# Lecture Notes: Fitting a Nanobody to a DNA-Binding Domain

The target is a bacterial methylated-DNA-[protein]-cysteine S-methyltransferase DNA binding domain-containing protein, and the binder is a nanobody; residues are numbered sequentially along each chain.

Target sequence: MKHVKDKYRGKTVYFHVLAELVRAAQYRGSTTYQDIAMIIGLPASGSHMGRETGQILGEISEDEVAADRPMLSSVAVGINGKPGSGFFSLARDLGLLQAGEDEVGFWQRQREGAYQAWKRPLPTTTKTAELIDKE

Starting binder sequence, the first incumbent: EVQLVESGGGTVQPGGSLRLSCEVSGTISYNSIMGWDRQAPGKQRELVATITYDGYIKYADSVKGRFAISRDKDKNTVYLEMNNLKPEDTAVYYCDVSRISGRDFERKTSWGQGTQVTVSS

Predicted complex (target, then binder):
């Protein structure tokens, strides 16, 4: 059962936000709800911005989890440097965040997993690996 | 489709130790929860221990400090080290793995057939 209704799936704005999340993950960094709001064409504050950024982040993370990757919304944070309550609510709905589990620890592990899942692959040639090993 | 094969059960004296293994055939994903349940004769099946993909561990109070769950990502294997075993630990032990897959986003659990652990003097 989907836990996030379809609003942005299949639209170009979904992929614009996805690209921003992947960029942040590849550099082992973060993005902000403000930056995401700007991508989807909304003001950087307000309840409508909060609902819409939460919606698109939820859709993307649900899709990532179904594709055997961590919640990519783990790289998106608010002004306090932490994800919003919607991140943890979806994580509970998906059975990822267990009863009694520390939320900050969970978030940090999801974020590290996203960093690993989206890091650039090493070249597939054996010669490159052998040269690295000799040093 | 996930297939699970438990091993390592047996008979030991009180205070003894056993190590259970569960070989998982199939996909273990970032959303997977692996664990061990047990069922003693005449009792309800109870959770013993779980480990999430990213390493969050939970134990039943009755085994905390005596049992240790772990996994080997390279071998796709889940372990349960059982120490200081007591007669009340006698049960069939089942390995389980749950994950979300497919377009329905439902969490589905697979179980093995179980391995018997008997603690008797």
């Amino acid at each position: 059962m989907k836990h996030v209704k379809d609003k942005y799936r299949g639209k170009t704005v979904y992929f614009h936000v996805l690209a921003e999340l992947v960029r942040a993950a590849q550099y082992r960094g973060s993005t902000t709800y403000q930056d995401i709001a700007m991508i989807i064409g909304l003001p950087a504050s307000g309840s409508h911005m909060g609902r819409e950024t939460g919606q698109i982040l939820g859709e993307i993370s649900e899709d990532e989890v179904a594709a055997d990757r961590p919640m990519l919304s783990s790289v998106a944070v608010g002004i306090n440097g932490k994800p919003g309550s919607g991140f943890f609510s979806l994580a509970r709905d998906l059975g990822l965040l267990q009863a009694g589990e520390d939320e900050v620890g969970f978030w940090q592990r999801q974020r590290e997993g996203a960093y690993q899942a989206w890091k650039r692959p090493l070249p597939t040639t054996t010669k490159t690996a052998e040269l690295i090993d000799k040093e | 489709e996930v297939q699970l094969v438990e091993s390592g059960g047996g008979t030991v004296q009180p205070g003894g130790s056993l190590r259970l293994s569960c070989e998982v055939s199939g996909t273990i994903s970032y959303n997977s929860i692996m664990g061990w349940d047990r069922q003693a004769p005449g009792k309800q099946r109870e959770l013993v221990a779980t480990i999430t993909y990213d390493g969050y561990i939970k134990y039943a109070d009755s085994v905390k400090g005596r049992f240790a769950i772990s996994r080997d990502k390279d071998k796709n294997t889940v372990y349960l080290e059982m120490n200081n075993l007591k007669p009340e630990d006698t049960a069939v032990y089942y390995c389980d793995v749950s994950r979300i897959s497919g377009r329905d986003f439902e969490r589905k659990t697979s179980w093995g057939q179980g391995t018997q652990v008997t603690v008797s003097s």

Nothing here was tested at the bench: the structures and the effects on binding alike were computed by a predictive model.

## Tyr30Arg, Ile33Tyr, Tyr56Trp and Asp104Asn

This candidate carried four swaps: Tyr30Arg and Ile33Tyr in CDR1, Tyr56Trp in CDR2 and Asp104Asn in CDR3. Binding after them was predicted to be weaker, so the incumbent stayed. In the incumbent, Tyr30 lay against the target's Asp68, Arg69, Pro70 and Gly113, Ile33 against its Gln98, and Tyr56 against its Glu101 and Arg109, while Asp104 shared a backbone-to-backbone hydrogen bond with its Met1. The candidate gave no reliable pose, so its new contacts are unknown. One plausible strain was Arg30's positive charge arriving near the target's Arg69, but four swaps together cannot be separated.

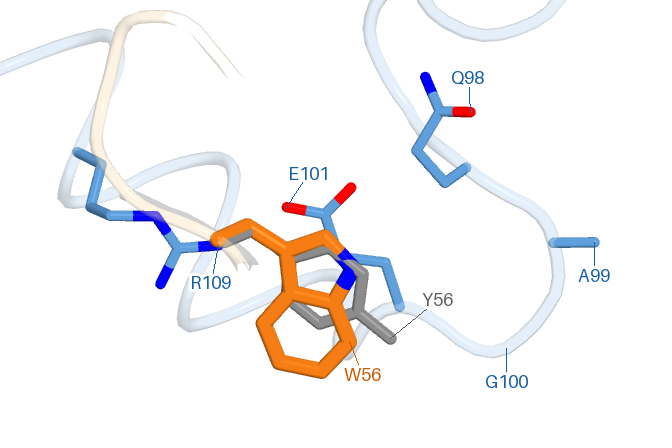
Close-up of Tyr56Trp, with the old side chain gray, the new one orange and the target's Gln98, Ala99, Gly100, Glu101 and Arg109 blue; the variant is laid onto the earlier design's pose. Here and below, any dashes link polar atoms that lie close in one sampled model; the discussion ignores those that don't recur across predictions.

## Gly102Tyr

With Gly102Tyr adopted in CDR3, the target was expected to be held more weakly, and the incumbent was kept. Gly102 had only grazed the target's Ala66. No dependable pose emerged for Tyr102, but the likely problem was size: a large aromatic side chain had to fit where there had been none.

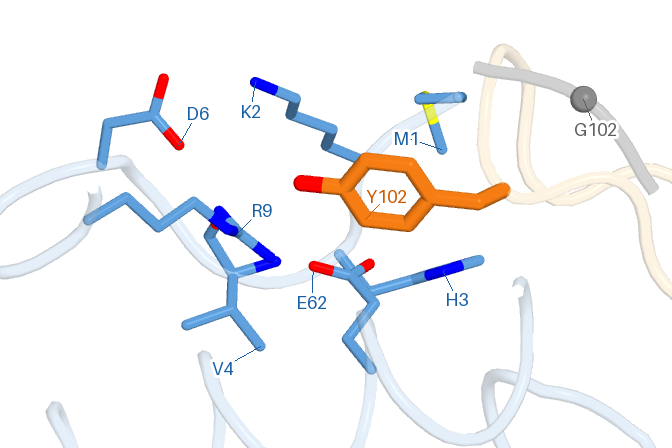
Close-up of Gly102Tyr beside the target's Met1, Lys2, His3, Val4, Asp6, Arg9 and Glu62, with the variant laid onto the earlier design's pose.

## Asp54Arg

Binding to the target after Asp54Arg, a CDR2 swap, was tentatively predicted to be reduced, and the incumbent stood. Asp54 had formed a salt bridge with the target's Arg109 and rested against it. The pose for Arg54 could not be trusted, yet the charge argument is simple: the swap replaced an attraction to Arg109 with a probable repulsion.

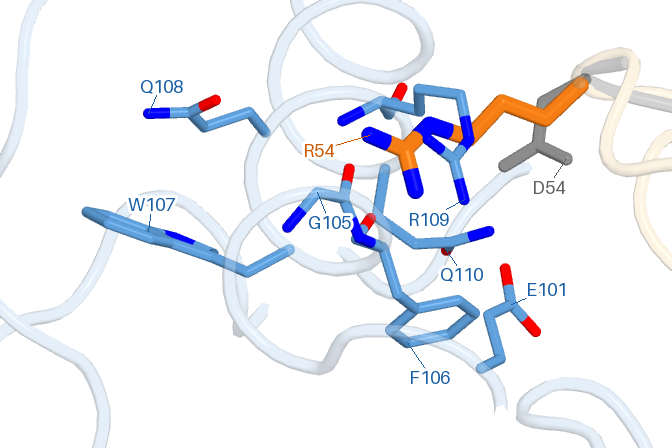
Close-up of Asp54Arg beside the target's Glu101, Gly105, Phe106, Trp107, Gln108, Arg109 and Gln110, with the variant laid onto the earlier design's pose.

## Ile33Thr, Lys58Gln, Phe105Tyr and Arg107Thr

This candidate combined Ile33Thr in CDR1, Lys58Gln in CDR2, and Phe105Tyr and Arg107Thr in CDR3. Here the four swaps were predicted to lower binding by a large margin, and the incumbent remained. Ile33 had covered the target's Gln98, and Phe105 had nestled against its Lys2, Glu62 and Ala66. Lys58 had made slight contact with Gln98 and Ala99, as had Arg107 with Gly95 and Leu96. The new arrangement was not resolved with confidence. Losing greasy surface at positions 33 and 105 may have contributed, though no single swap can be blamed.

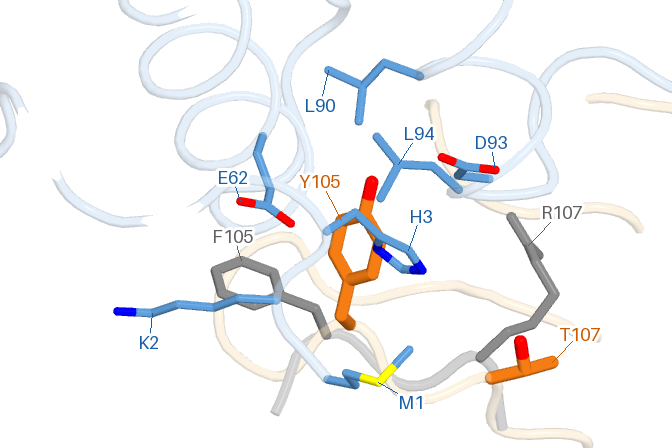
Close-up of Phe105Tyr and Arg107Thr beside the target's Met1, Lys2, His3, Glu62, Leu90, Asp93 and Leu94, with the variant laid onto the earlier design's pose.

## Ser29Asn, Asn31Ile, Phe105His and Arg107Leu

This candidate joined Ser29Asn and Asn31Ile in CDR1 to Phe105His and Arg107Leu in CDR3. Binding after these swaps was predicted to be about the same, so the incumbent was retained. The binder, however, was modelled in a different pose. Asn29 lost the hydrogen bond Ser29 had made to the target's Asp68, and Ile31 moved from light contacts with Val65, Asp68 and Leu96 to Phe15. His105 left Lys2, Glu62 and Ala66 for Tyr14, Leu18, Glu64 and Trp118, hydrogen bonding to Tyr14 and Glu64. Leu107 left Gly95 and Leu96 for Trp118. The new contacts may have offset the lost ones, but this says little about the original site.

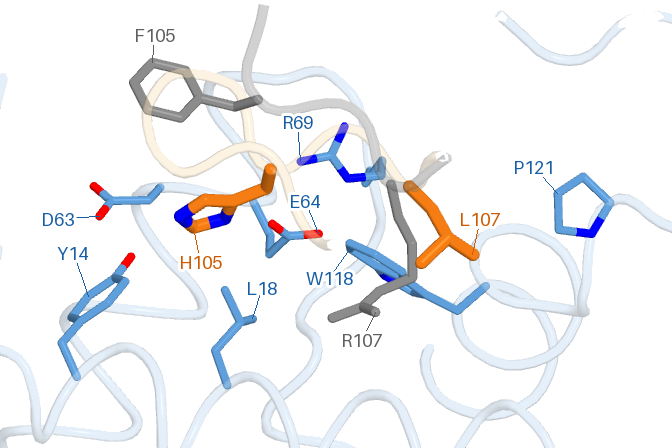
Close-up of Phe105His and Arg107Leu beside the target's Tyr14, Leu18, Asp63, Glu64, Arg69, Trp118 and Pro121, with the old binder laid onto the new pose.

## Asn31Arg and Tyr56Lys

This candidate paired Asn31Arg in CDR1 with Tyr56Lys in CDR2. With both adopted, the target was expected to be held much more weakly, and the incumbent stayed. Asn31 had lightly touched the target's Val65, Asp68 and Leu96, while Tyr56 had lain against Glu101 and Arg109. No firm pose was available for the pair. Both swaps added positive charge near target arginines, Arg69 and Arg109, which may have been unfavorable; their separate effects are unknown.

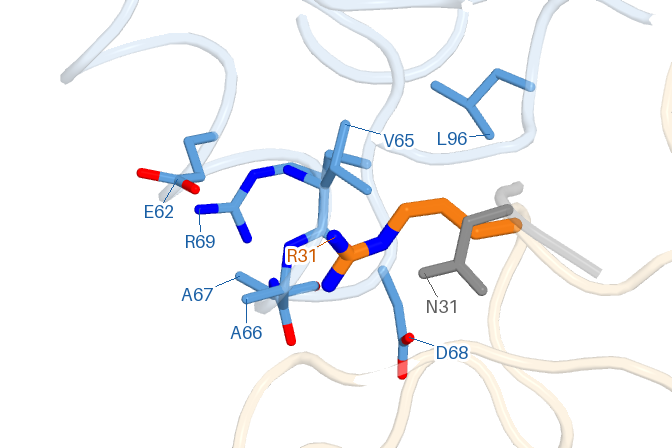
Close-up of Asn31Arg beside the target's Glu62, Val65, Ala66, Ala67, Asp68, Arg69 and Leu96, with the variant laid onto the earlier design's pose.

## Asn31His and Asp104Thr

This candidate paired Asn31His in CDR1 with Asp104Thr in CDR3. Binding to the target after these swaps was tentatively predicted to be improved, and by a large margin, making this candidate the new incumbent. His31 settled against the target's Val65 and Leu96, and its side chain hydrogen bonded to the backbone of Arg69. Nearby, the backbone of Tyr30 gained a hydrogen bond to Asp68. Thr104, by contrast, kept only a light touch on Met1, losing Asp104's backbone-to-backbone bond. Histidine's mix of aromatic surface and polarity probably suited this spot, but the swaps were not tested apart.

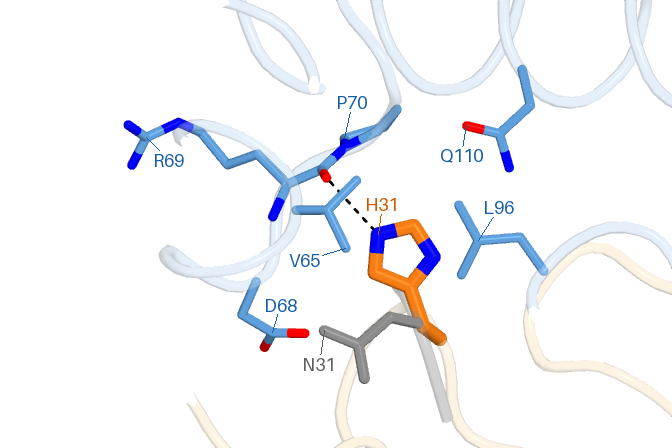
Close-up of Asn31His beside the target's Val65, Asp68, Arg69, Pro70, Leu96 and Gln110.

## Ile100Val and Arg107Tyr

This candidate put Ile100Val and Arg107Tyr together in CDR3. Here the pair was predicted to lower binding greatly, and the incumbent held its place. Ile100 had pressed on the target's Leu96, and the side chain of Arg107 had hydrogen bonded to the backbone of Gly95. Neither replacement could be placed reliably. Valine offers less greasy surface and tyrosine lacks arginine's charge, so either loss might have mattered.

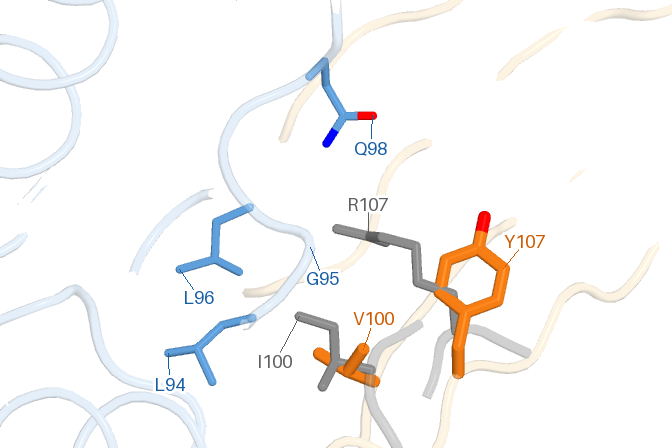
Close-up of Arg107Tyr and Ile100Val beside the target's Leu94, Gly95, Leu96 and Gln98, with the variant laid onto the earlier design's pose.

## Asp54Tyr

Binding after Asp54Tyr was predicted to be far weaker, so the incumbent was unchanged. Asp54 still held the target's Arg109 through a salt bridge and close packing. The model offered no convincing pose for Tyr54, but an uncharged tyrosine cannot replace that salt bridge, whatever its aromatic ring might add.

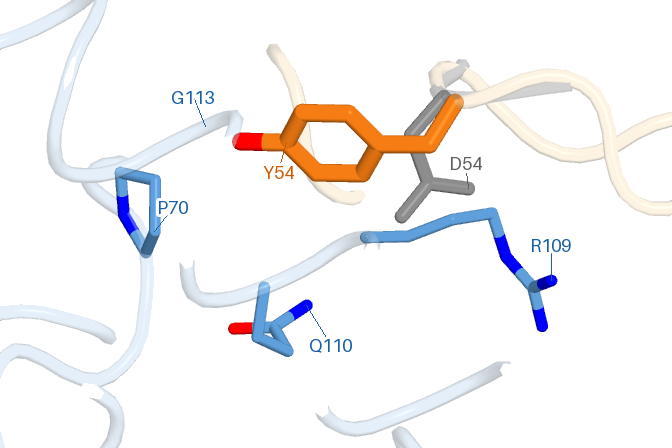
Close-up of Asp54Tyr beside the target's Pro70, Arg109, Gln110 and Gly113, with the variant laid onto the earlier design's pose.

## Ile33Tyr

With Ile33Tyr adopted in CDR1, the target was expected to be held much more weakly, and the incumbent survived. Ile33 had packed on the target's Gln98; Tyr33 made only glancing contact with Gly95, Leu96 and Gln98. The larger, more polar side chain probably fitted this spot poorly.

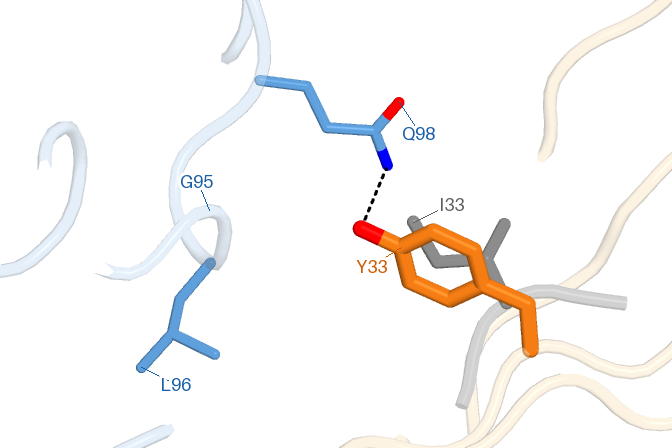
Close-up of Ile33Tyr beside the target's Gly95, Leu96 and Gln98.

## Asp54Gln

Binding to the target after Asp54Gln was tentatively predicted to be greatly reduced, and the incumbent stayed. Glutamine is polar but neutral, so it could not keep Asp54's salt bridge with the target's Arg109. Its own pose was uncertain, but the result suggests that polarity without negative charge was not enough.

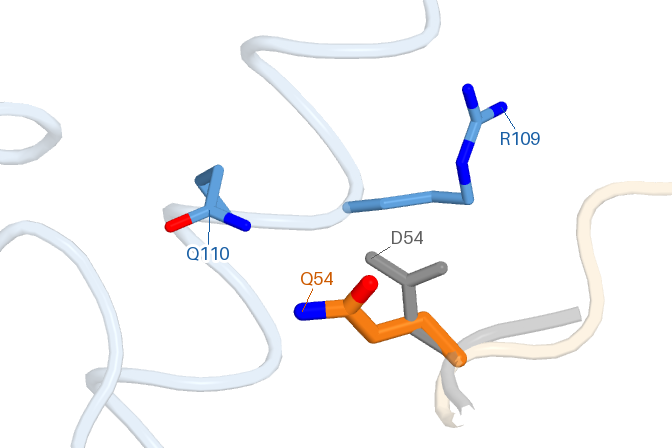
Close-up of Asp54Gln beside the target's Arg109 and Gln110, with the variant laid onto the earlier design's pose.

## Thr52Arg

Here Thr52Arg, in CDR2, was predicted to raise binding, and the candidate became the incumbent. Thr52 had made no lasting contact with the target. Arg52 formed a salt bridge with its Glu101, and its side chain hydrogen bonded to the backbone of Leu96. It also sat near the like-charged Arg109, a likely cost that the new attractions seem to have outweighed.

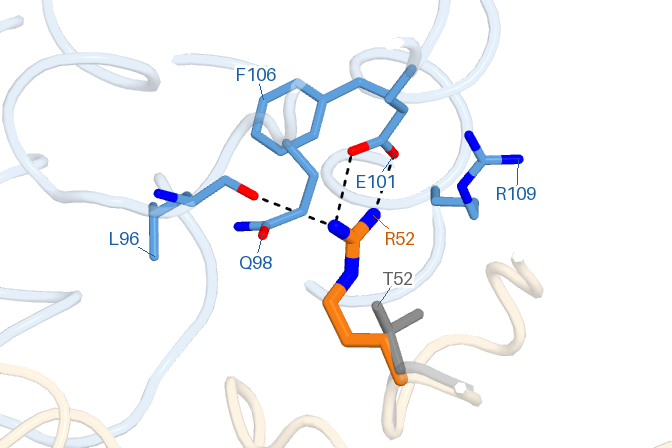
Close-up of Thr52Arg beside the target's Leu96, Gln98, Glu101, Phe106 and Arg109.

## Tyr30Phe, Ser101Ile, Arg103Ser and Lys108Arg

This candidate combined Tyr30Phe in CDR1 with Ser101Ile, Arg103Ser and Lys108Arg in CDR3. Binding after the four swaps was predicted to be stronger, and the candidate became the incumbent. Phe30 packed on the target's Pro70, Gln110 and Gly113, giving up Tyr30's hydrogen bonds to Asp68 and the backbone of Arg109. Ser103 gave up Arg103's salt bridges with Glu62 and Asp63, but left the neighborhood of the like-charged Arg9 and gained a backbone-to-backbone hydrogen bond with Met1. His31 also came to rest against Asp68. Positions 101 and 108 had no steady contact before or after. These mixed gains and losses do not show which swap helped.

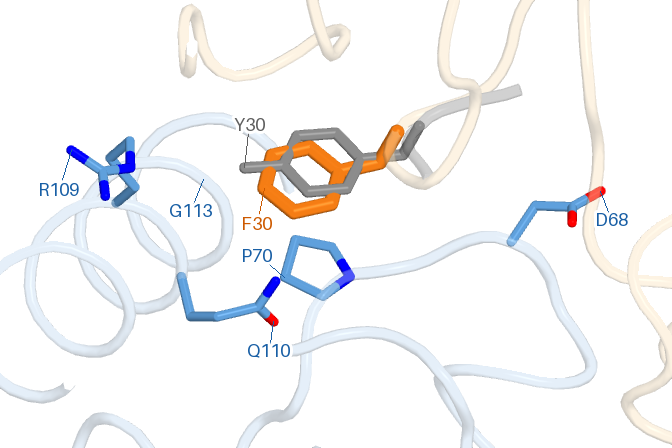
Close-up of Tyr30Phe beside the target's Asp68, Pro70, Arg109, Gln110 and Gly113.

## Phe30Leu

With Phe30Leu adopted, the target was expected to be held more weakly, and the incumbent was kept. Leu30 packed on the target's Arg69 and Pro70 and gained a backbone hydrogen bond to Asp68, but lost Phe30's contacts with Gln110 and Gly113. Asp54 regained its salt bridge with Arg109, while Ser29 and His31 lost their packing on Asp68, and His31 its packing on Arg69. Losing the aromatic ring probably cost more than these gains returned.

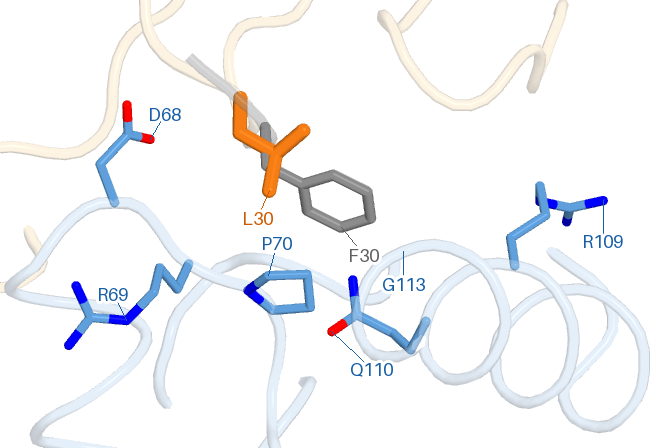
Close-up of Phe30Leu beside the target's Asp68, Arg69, Pro70, Arg109, Gln110 and Gly113.

## Phe30Met

Binding to the target after Phe30Met was tentatively predicted to be reduced, leaving the incumbent in place. Met30 shifted toward the target's Asp68, Arg69 and Pro70, with a backbone hydrogen bond to Asp68, and Asp54 again bridged to Arg109. In exchange, His31 lost its packing on Val65 and Arg69, and Thr104 its backbone-to-backbone bond with Met1. As with leucine, a greasy but non-aromatic side chain seems to have been a poorer substitute.

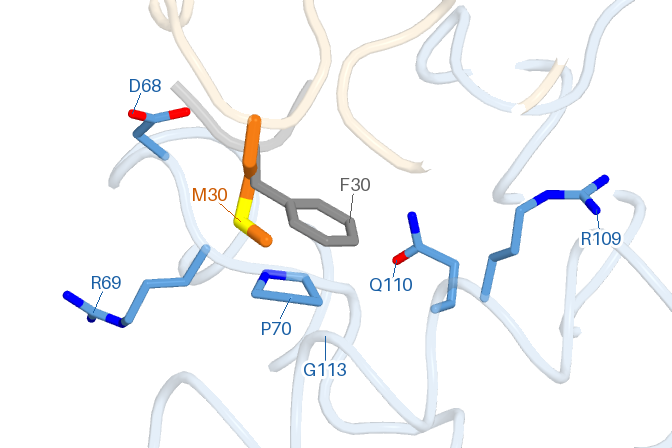
Close-up of Phe30Met beside the target's Asp68, Arg69, Pro70, Arg109, Gln110 and Gly113.

## The Overall Best

The best design by prediction was the candidate that introduced Tyr30Phe, Ser101Ile, Arg103Ser and Lys108Arg, on top of Asn31His, Asp104Thr and Thr52Arg. It was predicted to bind far better than the starting nanobody.

Final binder sequence: EVQLVESGGGTVQPGGSLRLSCEVSGTISFHSIMGWDRQAPGKQRELVATIRYDGYIKYADSVKGRFAISRDKDKNTVYLEMNNLKPEDTAVYYCDVSRIIGSTFERRTSWGQGTQVTVSS

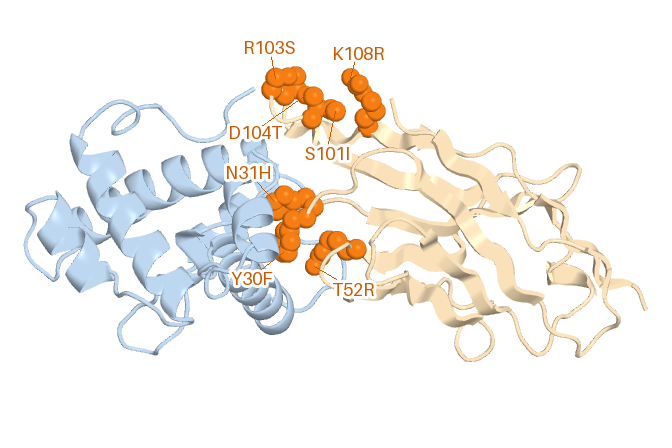
The whole final complex, with the target pale blue, the binder pale orange and the side chains that differ from the start shown as orange spheres.

## What This Target Wants from a Binder

The clearest lesson is about charge. Facing the target's Arg109, the predictions favor aspartate at position 54: arginine, tyrosine and glutamine each fell short when tested alone. Facing Glu101, they favor arginine at position 52.

In CDR1, they favor isoleucine at position 33, where tyrosine alone did much worse. At position 30, phenylalanine did better than leucine or methionine, though its advantage over tyrosine was never isolated. Histidine at 31 looks promising through its contacts with Val65, Arg69 and Leu96, but it arrived together with Asp104Thr.

In CDR3, the predictions favor keeping glycine at 102 and avoiding bulk there. Phe105 fills a largely greasy patch around Val65, Ala66 and Leu94, Ile100 covers Leu96, and Arg107 reaches the backbone of Gly95. Keeping these three, along with Tyr56 in CDR2 against Gln98, Glu101 and Arg109, is sensible but less certain, since their replacements were tried only in combination. Ser103 and Thr104 meet Met1 through their backbones, so their side chains' own value remains open.